# An antibody Fv against a stress-response A/B barrel protein

## The starting design and how it sat

The starting design was an antibody Fv that lay across two helical stretches and a neighbouring loop of its target, a stress-response A/B barrel domain-containing protein from Coprobacillaceae. All structures were computer models, and all binding outcomes were predictions drawn from them rather than measurements.

Target: MKHIIMVKFKDDIDNIDEIIDEIEVLFNKSVSIQGVSKVEIHQNIIHLPKRYDLMIVINMEKNSLLYFDNSDIHHIWKEKYGKYLSSKVIFDY

Starting design: VH: QVQLQESGPGLVKPSETLSLTCSVSGASIKIEGWIWIRQPAGKGLEWIGRFQYLLRNKYNPSLRSRVTMSVDTSKNQFSLKLTSVTAADTAVYYCARLGKTPNTPSYIDYWGQGTLVTVSS VL: DIQMTQSPATLSASVGDRVSITCRASQSIKKYLAWYQQKPGKAPKLLIYKASTLQSGVPSRFSGSGSGSEFTLTISSLQPDDFAIYYCQQYYSYPWTFGQGTKVEIK

In silico complex, binder last:
């Protein structure tokens, strides 16, 4: 399956490029989780109000979503980076 | 309440490796940023490096070739190693916590009490 | 590296005086400056971050101002507990650097 996280950042983040780099480093560690095979991180090339800023794609076995949800990676994502987000949506296929 | 406690040998011989551990209680080492700072006697403060769990470590370029940092998450501890020490490395060594803030870059909000390390024959 | 220069190096004052310490950065650090207080034999303690934000539990007689490359720490009415060494520190860019310190002592 592909677990897709799309986010939009709040306005007025002085060091947004550093935050994006940290998010990429964090999510790329997801391959250490059982059943996770690949992580892709894409920044939106079109900057309009209705568009999200960053898309994270995690390729995993369906049963690995629980392992991801309980991981240190997911916990750090929520606790440390959740405050930078104005919006987040999830899509699984 | 967060508490930080530095520990390690107070005396290190020249050319050997200085090793320090910071024990953290009242907070998880996995969430915040953590740093080492040193202060030679009667002198100013020097930032050594920053540790963040599952993120890149950052090091002062003046020390980069001699410094490493590591973590033991089961003990809630992070550690500093400084190799090939000389008398110039004699200082009080502090571990510290970076502030919980949406503003980045982060600032230092809490300091350990410090430990003196003397480099002497 | 961003150099931080404090002035004065030593400041002699009486209880009740208004005192100011200046910190200058070698290039703009926007507002990413912190002030610390250090008493003999003790670790530094955070007073102010983001140039002007007072840390919780710090007395309101402490205030910070400035942005860019010049910053000021002010103590509006000096108390006996305020005799210490004060450091500024930039956290705008790597490596993080400190000022040389300002000693505030009893006149």

Residues are numbered sequentially along each chain, not by an antibody scheme. Those marked heavy or light belong to the binder.

The heavy chain supplied most of the interface. On one helical stretch, heavy Lys30, Ile31, Gln52 and Tyr53 covered the target from Asp72 to Lys80, while heavy Thr101 and Pro102 met target Lys83. On the other, heavy Leu55 and Arg56 faced the target from Asp21 to Leu26. Heavy Leu54 spanned both stretches, and light Tyr32 reached target Asp14 in the loop.

## Heavy CDR-H2 and CDR-H1 on the helices

With heavy p.Leu55Arg, the mutant was predicted to rank far below the starting design. The leucine had rested against target Glu22, Val25 and Leu26. With arginine, no reliable binding pose emerged, so there were no new contacts to interpret. A long, charged side chain may have been hard to accommodate in these surroundings.

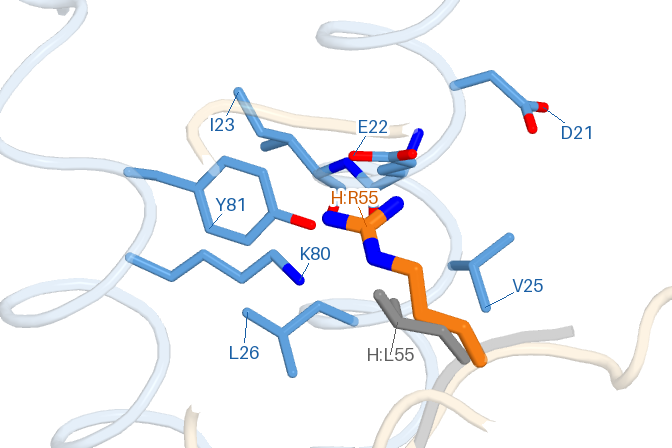
Heavy p.Leu55Arg laid onto the earlier pose near target Glu22, Val25 and Leu26, with the old side chain gray, the new one orange and target residues blue. The close-ups each come from a single predicted structure, whose polar contacts are dashed; some don't hold up in repeat predictions, and the text doesn't count them.

Swapped into the starting design, heavy p.Ile31Leu left predicted binding about the same. In CDR-H1, the isoleucine had lain against target His75, Ile76 and Glu79, and leucine kept the first two contacts. An aliphatic side chain of the same size apparently served equally well, and isoleucine stayed.

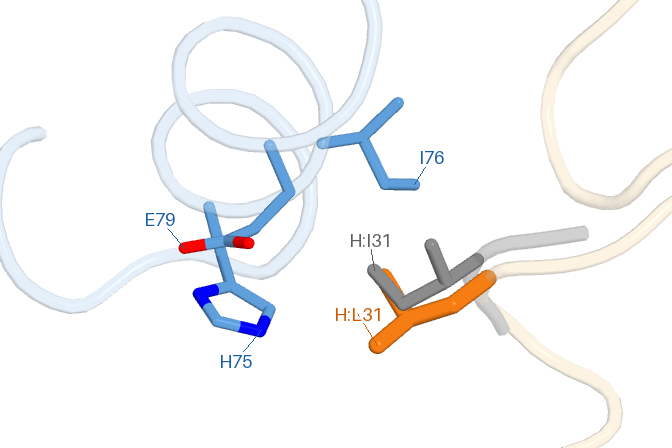
Heavy p.Ile31Leu beside target His75, Ile76 and Glu79.

The heavy p.Ile31His mutant fell far short of the starting design in modelled binding. It could not be placed on the target with confidence. Taken with the leucine result, this suggested that the surface around target Ile76 suited a nonpolar chain better than a flat, polar ring.

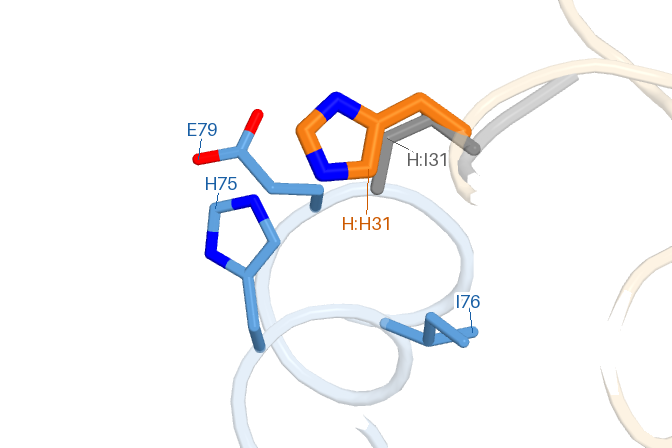
Heavy p.Ile31His laid onto the earlier pose near target His75, Ile76 and Glu79.

## The contacts with target Lys83 and Asp14

For heavy p.Thr101Val, in CDR-H3, predicted affinity was level with the starting design. The threonine had made a backbone hydrogen bond to target Lys83, whereas the similarly shaped valine only grazed target Lys83 and Tyr84. Neither that bond nor the hydroxyl seemed essential, and the edit was not kept.

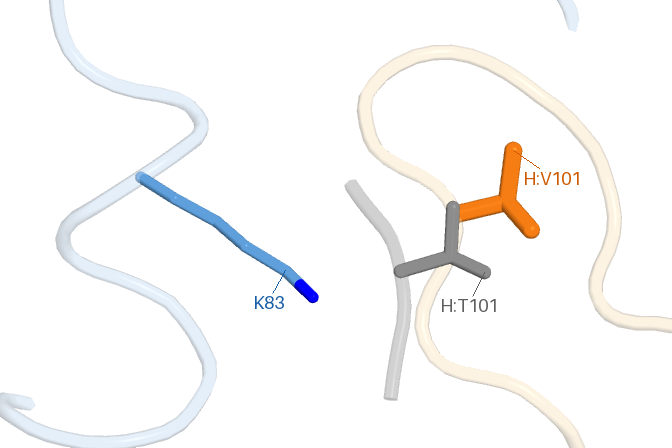
Heavy p.Thr101Val beside target Lys83.

With light p.Tyr32Lys, in CDR-L1, the binder was expected to rank alongside the starting design. The tyrosine had leaned on target Asp14 and hydrogen-bonded to it. Lysine hardly reached the aspartate, so opposite charges did not produce a salt bridge. Elsewhere, heavy Asn103 gained a hydrogen bond to target Tyr84 and heavy Ile31 lost contact with target Ile76. These shifts may have balanced out, and tyrosine remained.

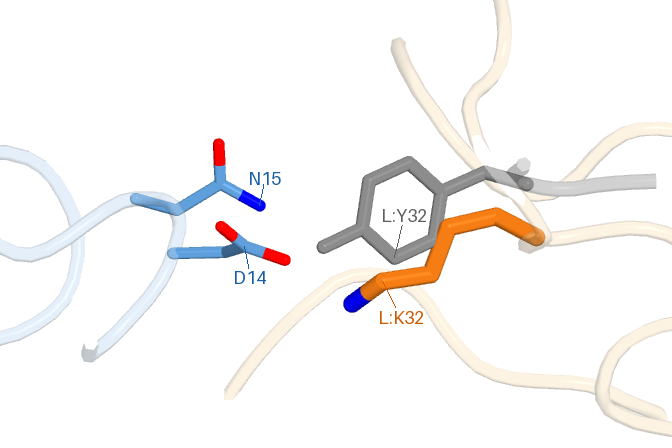
Light p.Tyr32Lys near target Asp14 and Asn15.

## Heavy positions 53 and 100

Placed in the starting design, heavy p.Tyr53Pro severely impaired predicted binding. This CDR-H2 tyrosine had hydrogen-bonded to target Asp72 and pressed against both Asp72 and Ile76. The proline mutant gave no dependable pose. Proline removes the ring and hydroxyl and also constrains the backbone, so lost contacts, a distorted loop or both could have been responsible.

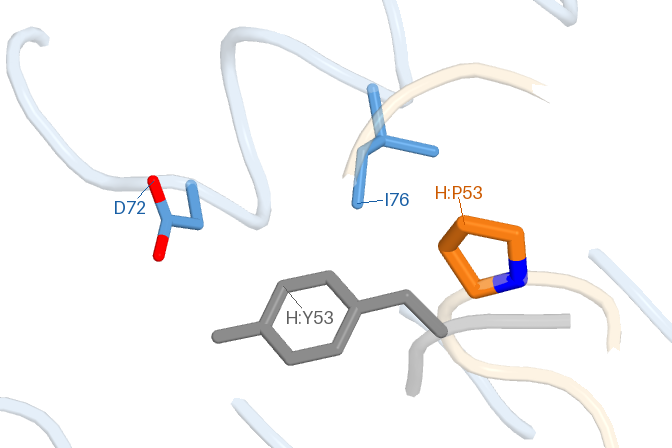
Heavy p.Tyr53Pro laid onto the earlier pose near target Asp72 and Ile76.

The heavy p.Lys100Ser mutant outperformed the starting design in predicted binding and became the best design so far. The CDR-H3 lysine had made no steady contact, whereas serine hydrogen-bonded to target Lys83. Heavy Gln52 also settled against target Lys80 and heavy Asn103 against target Ile13, although heavy Arg50 now sat near the like-charged target Lys80. A small, neutral hydrogen-bonding group plausibly suited this lysine-bearing part of the target better than another positive charge.

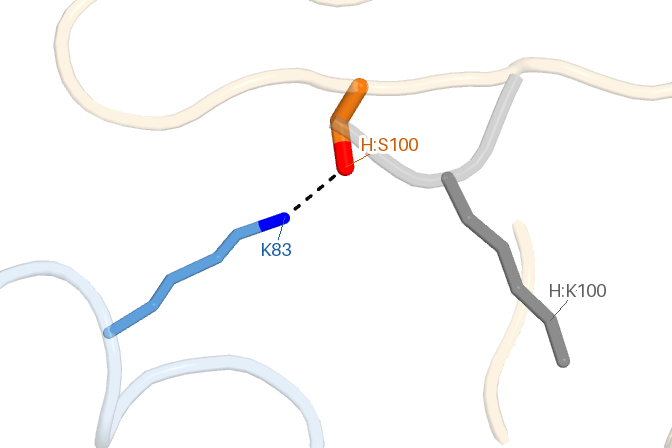
Heavy p.Lys100Ser beside target Lys83.

## Heavy position 55 and target Val25

For heavy p.Leu55Gly, the prediction was a large affinity gain over the best design so far, and the edit was carried forward with heavy Ser100. Glycine gave up the leucine's packing on target Glu22, Val25 and Leu26, and merely brushed target Val25 and Lys29. Heavy Leu54, Arg56 and Asn103 also lost their respective contacts with target Leu26, Val25 and Ile13. In exchange, heavy Pro102 came to rest on target Tyr84 and light Lys50 formed a salt bridge with target Asp14.

The local contacts did not explain so large a gain. Glycine may have eased the CDR-H2 backbone or let the whole Fv seat differently.

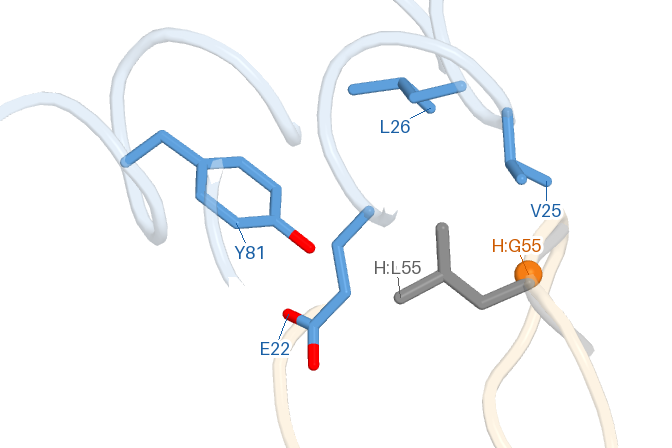
Heavy p.Leu55Gly near target Glu22, Val25, Leu26 and Tyr81.

With heavy p.Gly55Arg, the mutant was predicted to rank far below the best design so far. Glycine's light touch on target Val25 and Lys29 gave way to a complex with no trustworthy pose. Adding heavy Ser100 had evidently not been enough to make arginine acceptable here.

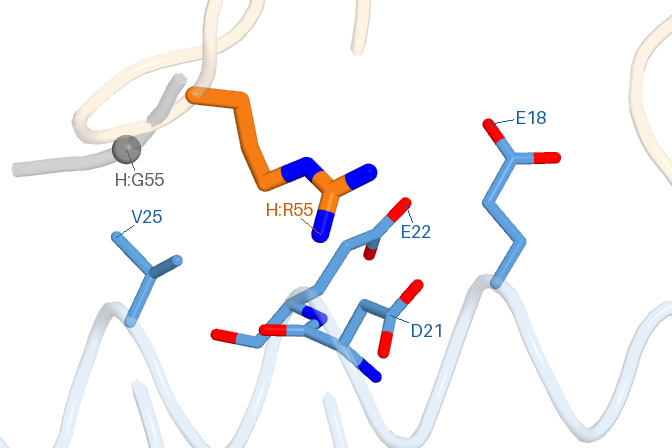
Heavy p.Gly55Arg near target Glu18, Asp21, Glu22 and Val25.

## The charged residues of the helices

Swapped into the best design so far, heavy p.Lys30Trp sharply weakened predicted binding. The CDR-H1 lysine had lain against target Asp72 and formed a salt bridge with it. Tryptophan contacted target Asp72 and His75 but could not pair with the charge. The extra surface apparently did not make up for the missing salt bridge.

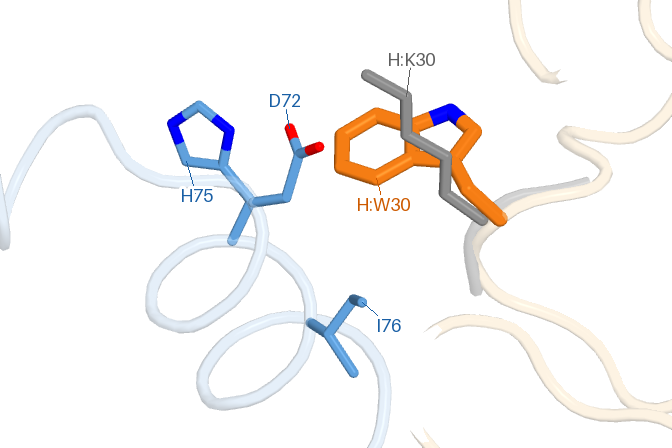
Heavy p.Lys30Trp beside target Asp72, His75 and Ile76.

The heavy p.Arg56Gly mutant underperformed the best design so far in modelled binding. The CDR-H2 arginine had formed a salt bridge with target Asp21, while glycine only skimmed target Val25. Heavy Pro102 also came away from target Tyr84. The lost charge pair was the likeliest cause, and what had helped one position earlier in the loop did not transfer.

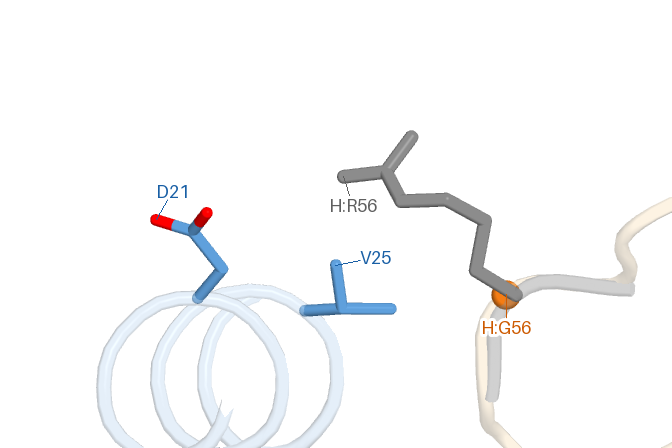
Heavy p.Arg56Gly near target Asp21 and Val25.

For heavy p.Gly33Asp, in CDR-H1, predicted affinity rose, and this mutant became the best design so far. Glycine had scarcely met target Lys80, whereas aspartate formed a salt bridge with it. The like-charge encounter between heavy Arg50 and target Lys80 also disappeared. These benefits seemed to outweigh the loss of heavy Gln52's hydrogen bond to that lysine and the aspartate's closeness to the acidic target Glu22.

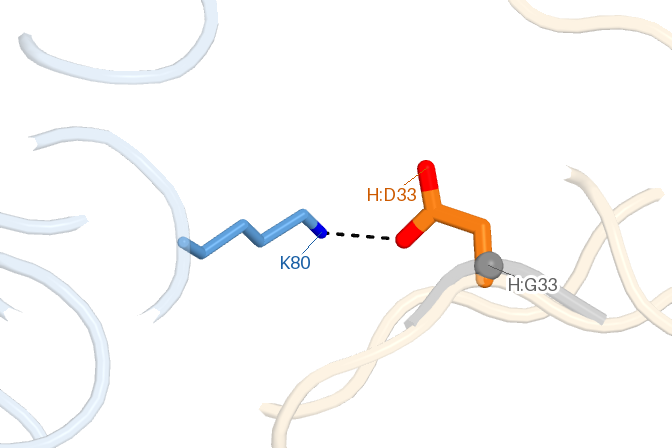
Heavy p.Gly33Asp beside target Lys80.

## Heavy CDR-H2 between the helices

With heavy p.Gly55Arg, now made in the presence of heavy Asp33, the binder was expected to rank alongside the best design so far. Where glycine had made only glancing contact, arginine lay against target Glu22, Leu26 and Tyr81 and hydrogen-bonded to Tyr81, though it approached the positive target Lys80. Light Tyr94 gained a hydrogen bond to target Glu18, and heavy Leu54 lost contact with target Lys29.

Only heavy Asp33 distinguished this mutant from the previous p.Gly55Arg mutant. Its negative charge may have made another positive group near target Lys80 tolerable. Arginine's effect thus depended on its surroundings, but it brought no advantage, and glycine stayed.

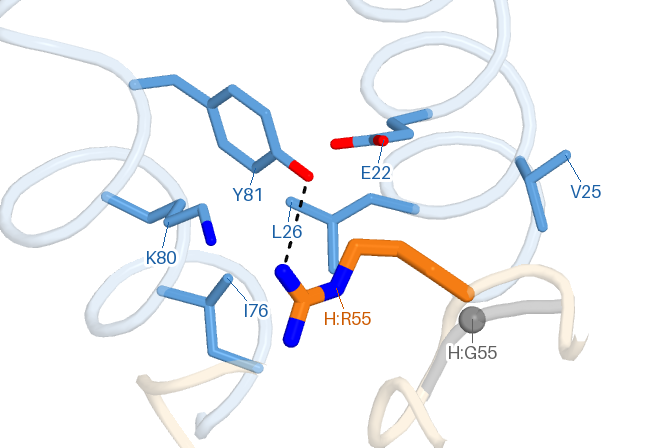
Heavy p.Gly55Arg among target Glu22, Leu26, Lys80 and Tyr81.

Introduced into the best design so far, heavy p.Arg56Asn reduced predicted binding. Asparagine rested on target Val25 but did not replace the salt bridge to target Asp21, and heavy Leu54 slipped off target Lys29. Both neutral replacements had now fared worse, which pointed to a need for arginine's charge and reach.

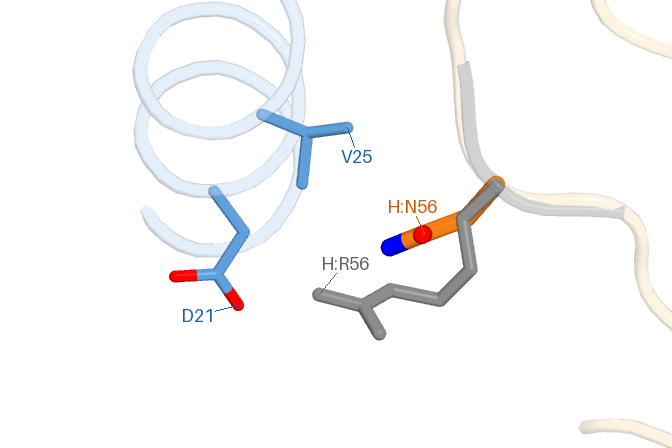
Heavy p.Arg56Asn near target Asp21 and Val25.

The heavy p.Leu54Tyr mutant trailed the best design so far by a wide margin in computed binding. Leucine had fitted against target Lys29, Asp72 and Ile76. Tyrosine left Asp72, added contacts with target Leu26, Lys80 and Tyr81, and hydrogen-bonded to the last two. However, heavy Tyr53 lost both its hydrogen bond and its packing with target Asp72, and heavy Ile31 lost target Ile76. The larger ring seemed to have made its own contacts by displacing more valuable ones.

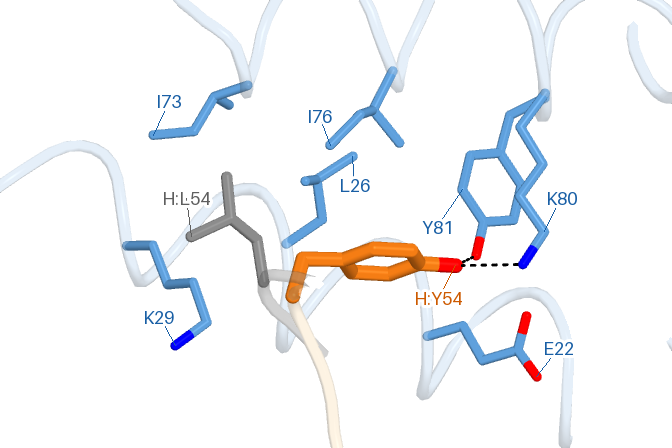
Heavy p.Leu54Tyr among target Leu26, Lys29, Ile76, Lys80 and Tyr81.

## Heavy position 32 in CDR-H1

For heavy p.Glu32Asp, predicted affinity matched the best design so far. Neither acidic side chain made steady contact with the target, so shortening it probably mattered little. Heavy Ile31 gained a backbone hydrogen bond to target Lys80 without an evident benefit, and the edit was not kept.

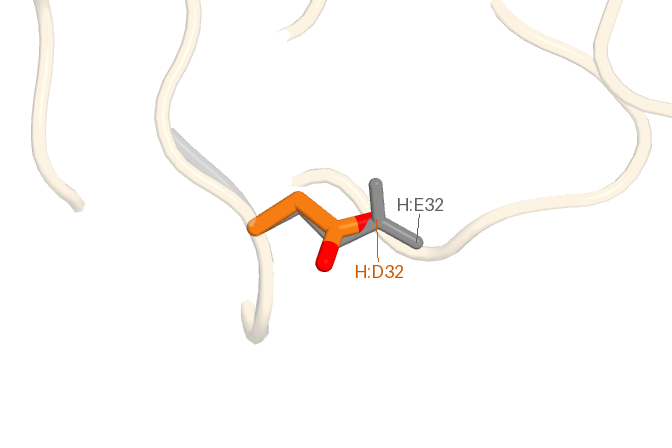
Heavy p.Glu32Asp, with no target residue close enough to be drawn.

## What the target wanted from a binder

The best design overall carried heavy p.Gly33Asp + p.Leu55Gly + p.Lys100Ser and an unchanged light chain. It was predicted to bind far better than the starting design, and its interface was modelled with confidence.

Final design: VH: QVQLQESGPGLVKPSETLSLTCSVSGASIKIEDWIWIRQPAGKGLEWIGRFQYLGRNKYNPSLRSRVTMSVDTSKNQFSLKLTSVTAADTAVYYCARLGSTPNTPSYIDYWGQGTLVTVSS VL: DIQMTQSPATLSASVGDRVSITCRASQSIKKYLAWYQQKPGKAPKLLIYKASTLQSGVPSRFSGSGSGSEFTLTISSLQPDDFAIYYCQQYYSYPWTFGQGTKVEIK

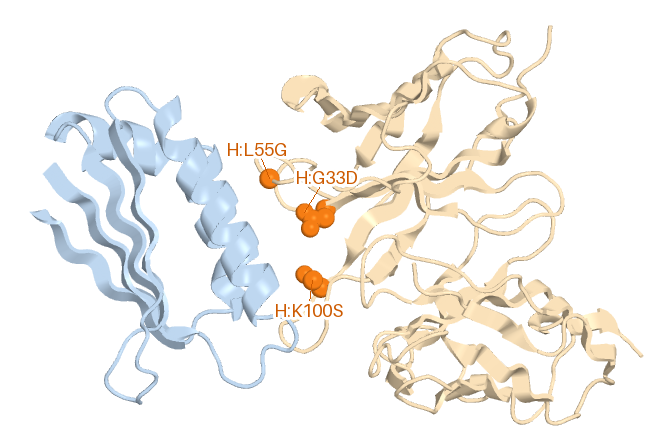
The whole final complex, with the target pale blue, the binder pale orange and the side chains that differ from the start as orange spheres.

The predictions favored matching the charges on the target's helices: heavy Lys30 with target Asp72, heavy Arg56 with target Asp21 and heavy Asp33 with target Lys80. Heavy Arg50 also paired with target Glu22 in the final model, although it was never edited. Near target Lys83, a small polar serine at heavy 100 was preferred to lysine.

Around target Ile76, they favored isoleucine or leucine at heavy 31, leucine at heavy 54 and a tyrosine at heavy 53 that could also hydrogen-bond to target Asp72. Glycine was the most dependable choice at heavy 55, where arginine matched it only with heavy Asp33 present. Heavy 32, heavy 101 and light 32 each tolerated the one replacement tried.

The predictions argued against giving up the salt bridges at heavy 30 and 56, and against histidine at heavy 31, proline at heavy 53 or a bulky tyrosine at heavy 54. Preserving the arrangement around target Asp72 and Ile76 appeared to matter more than adding contacts.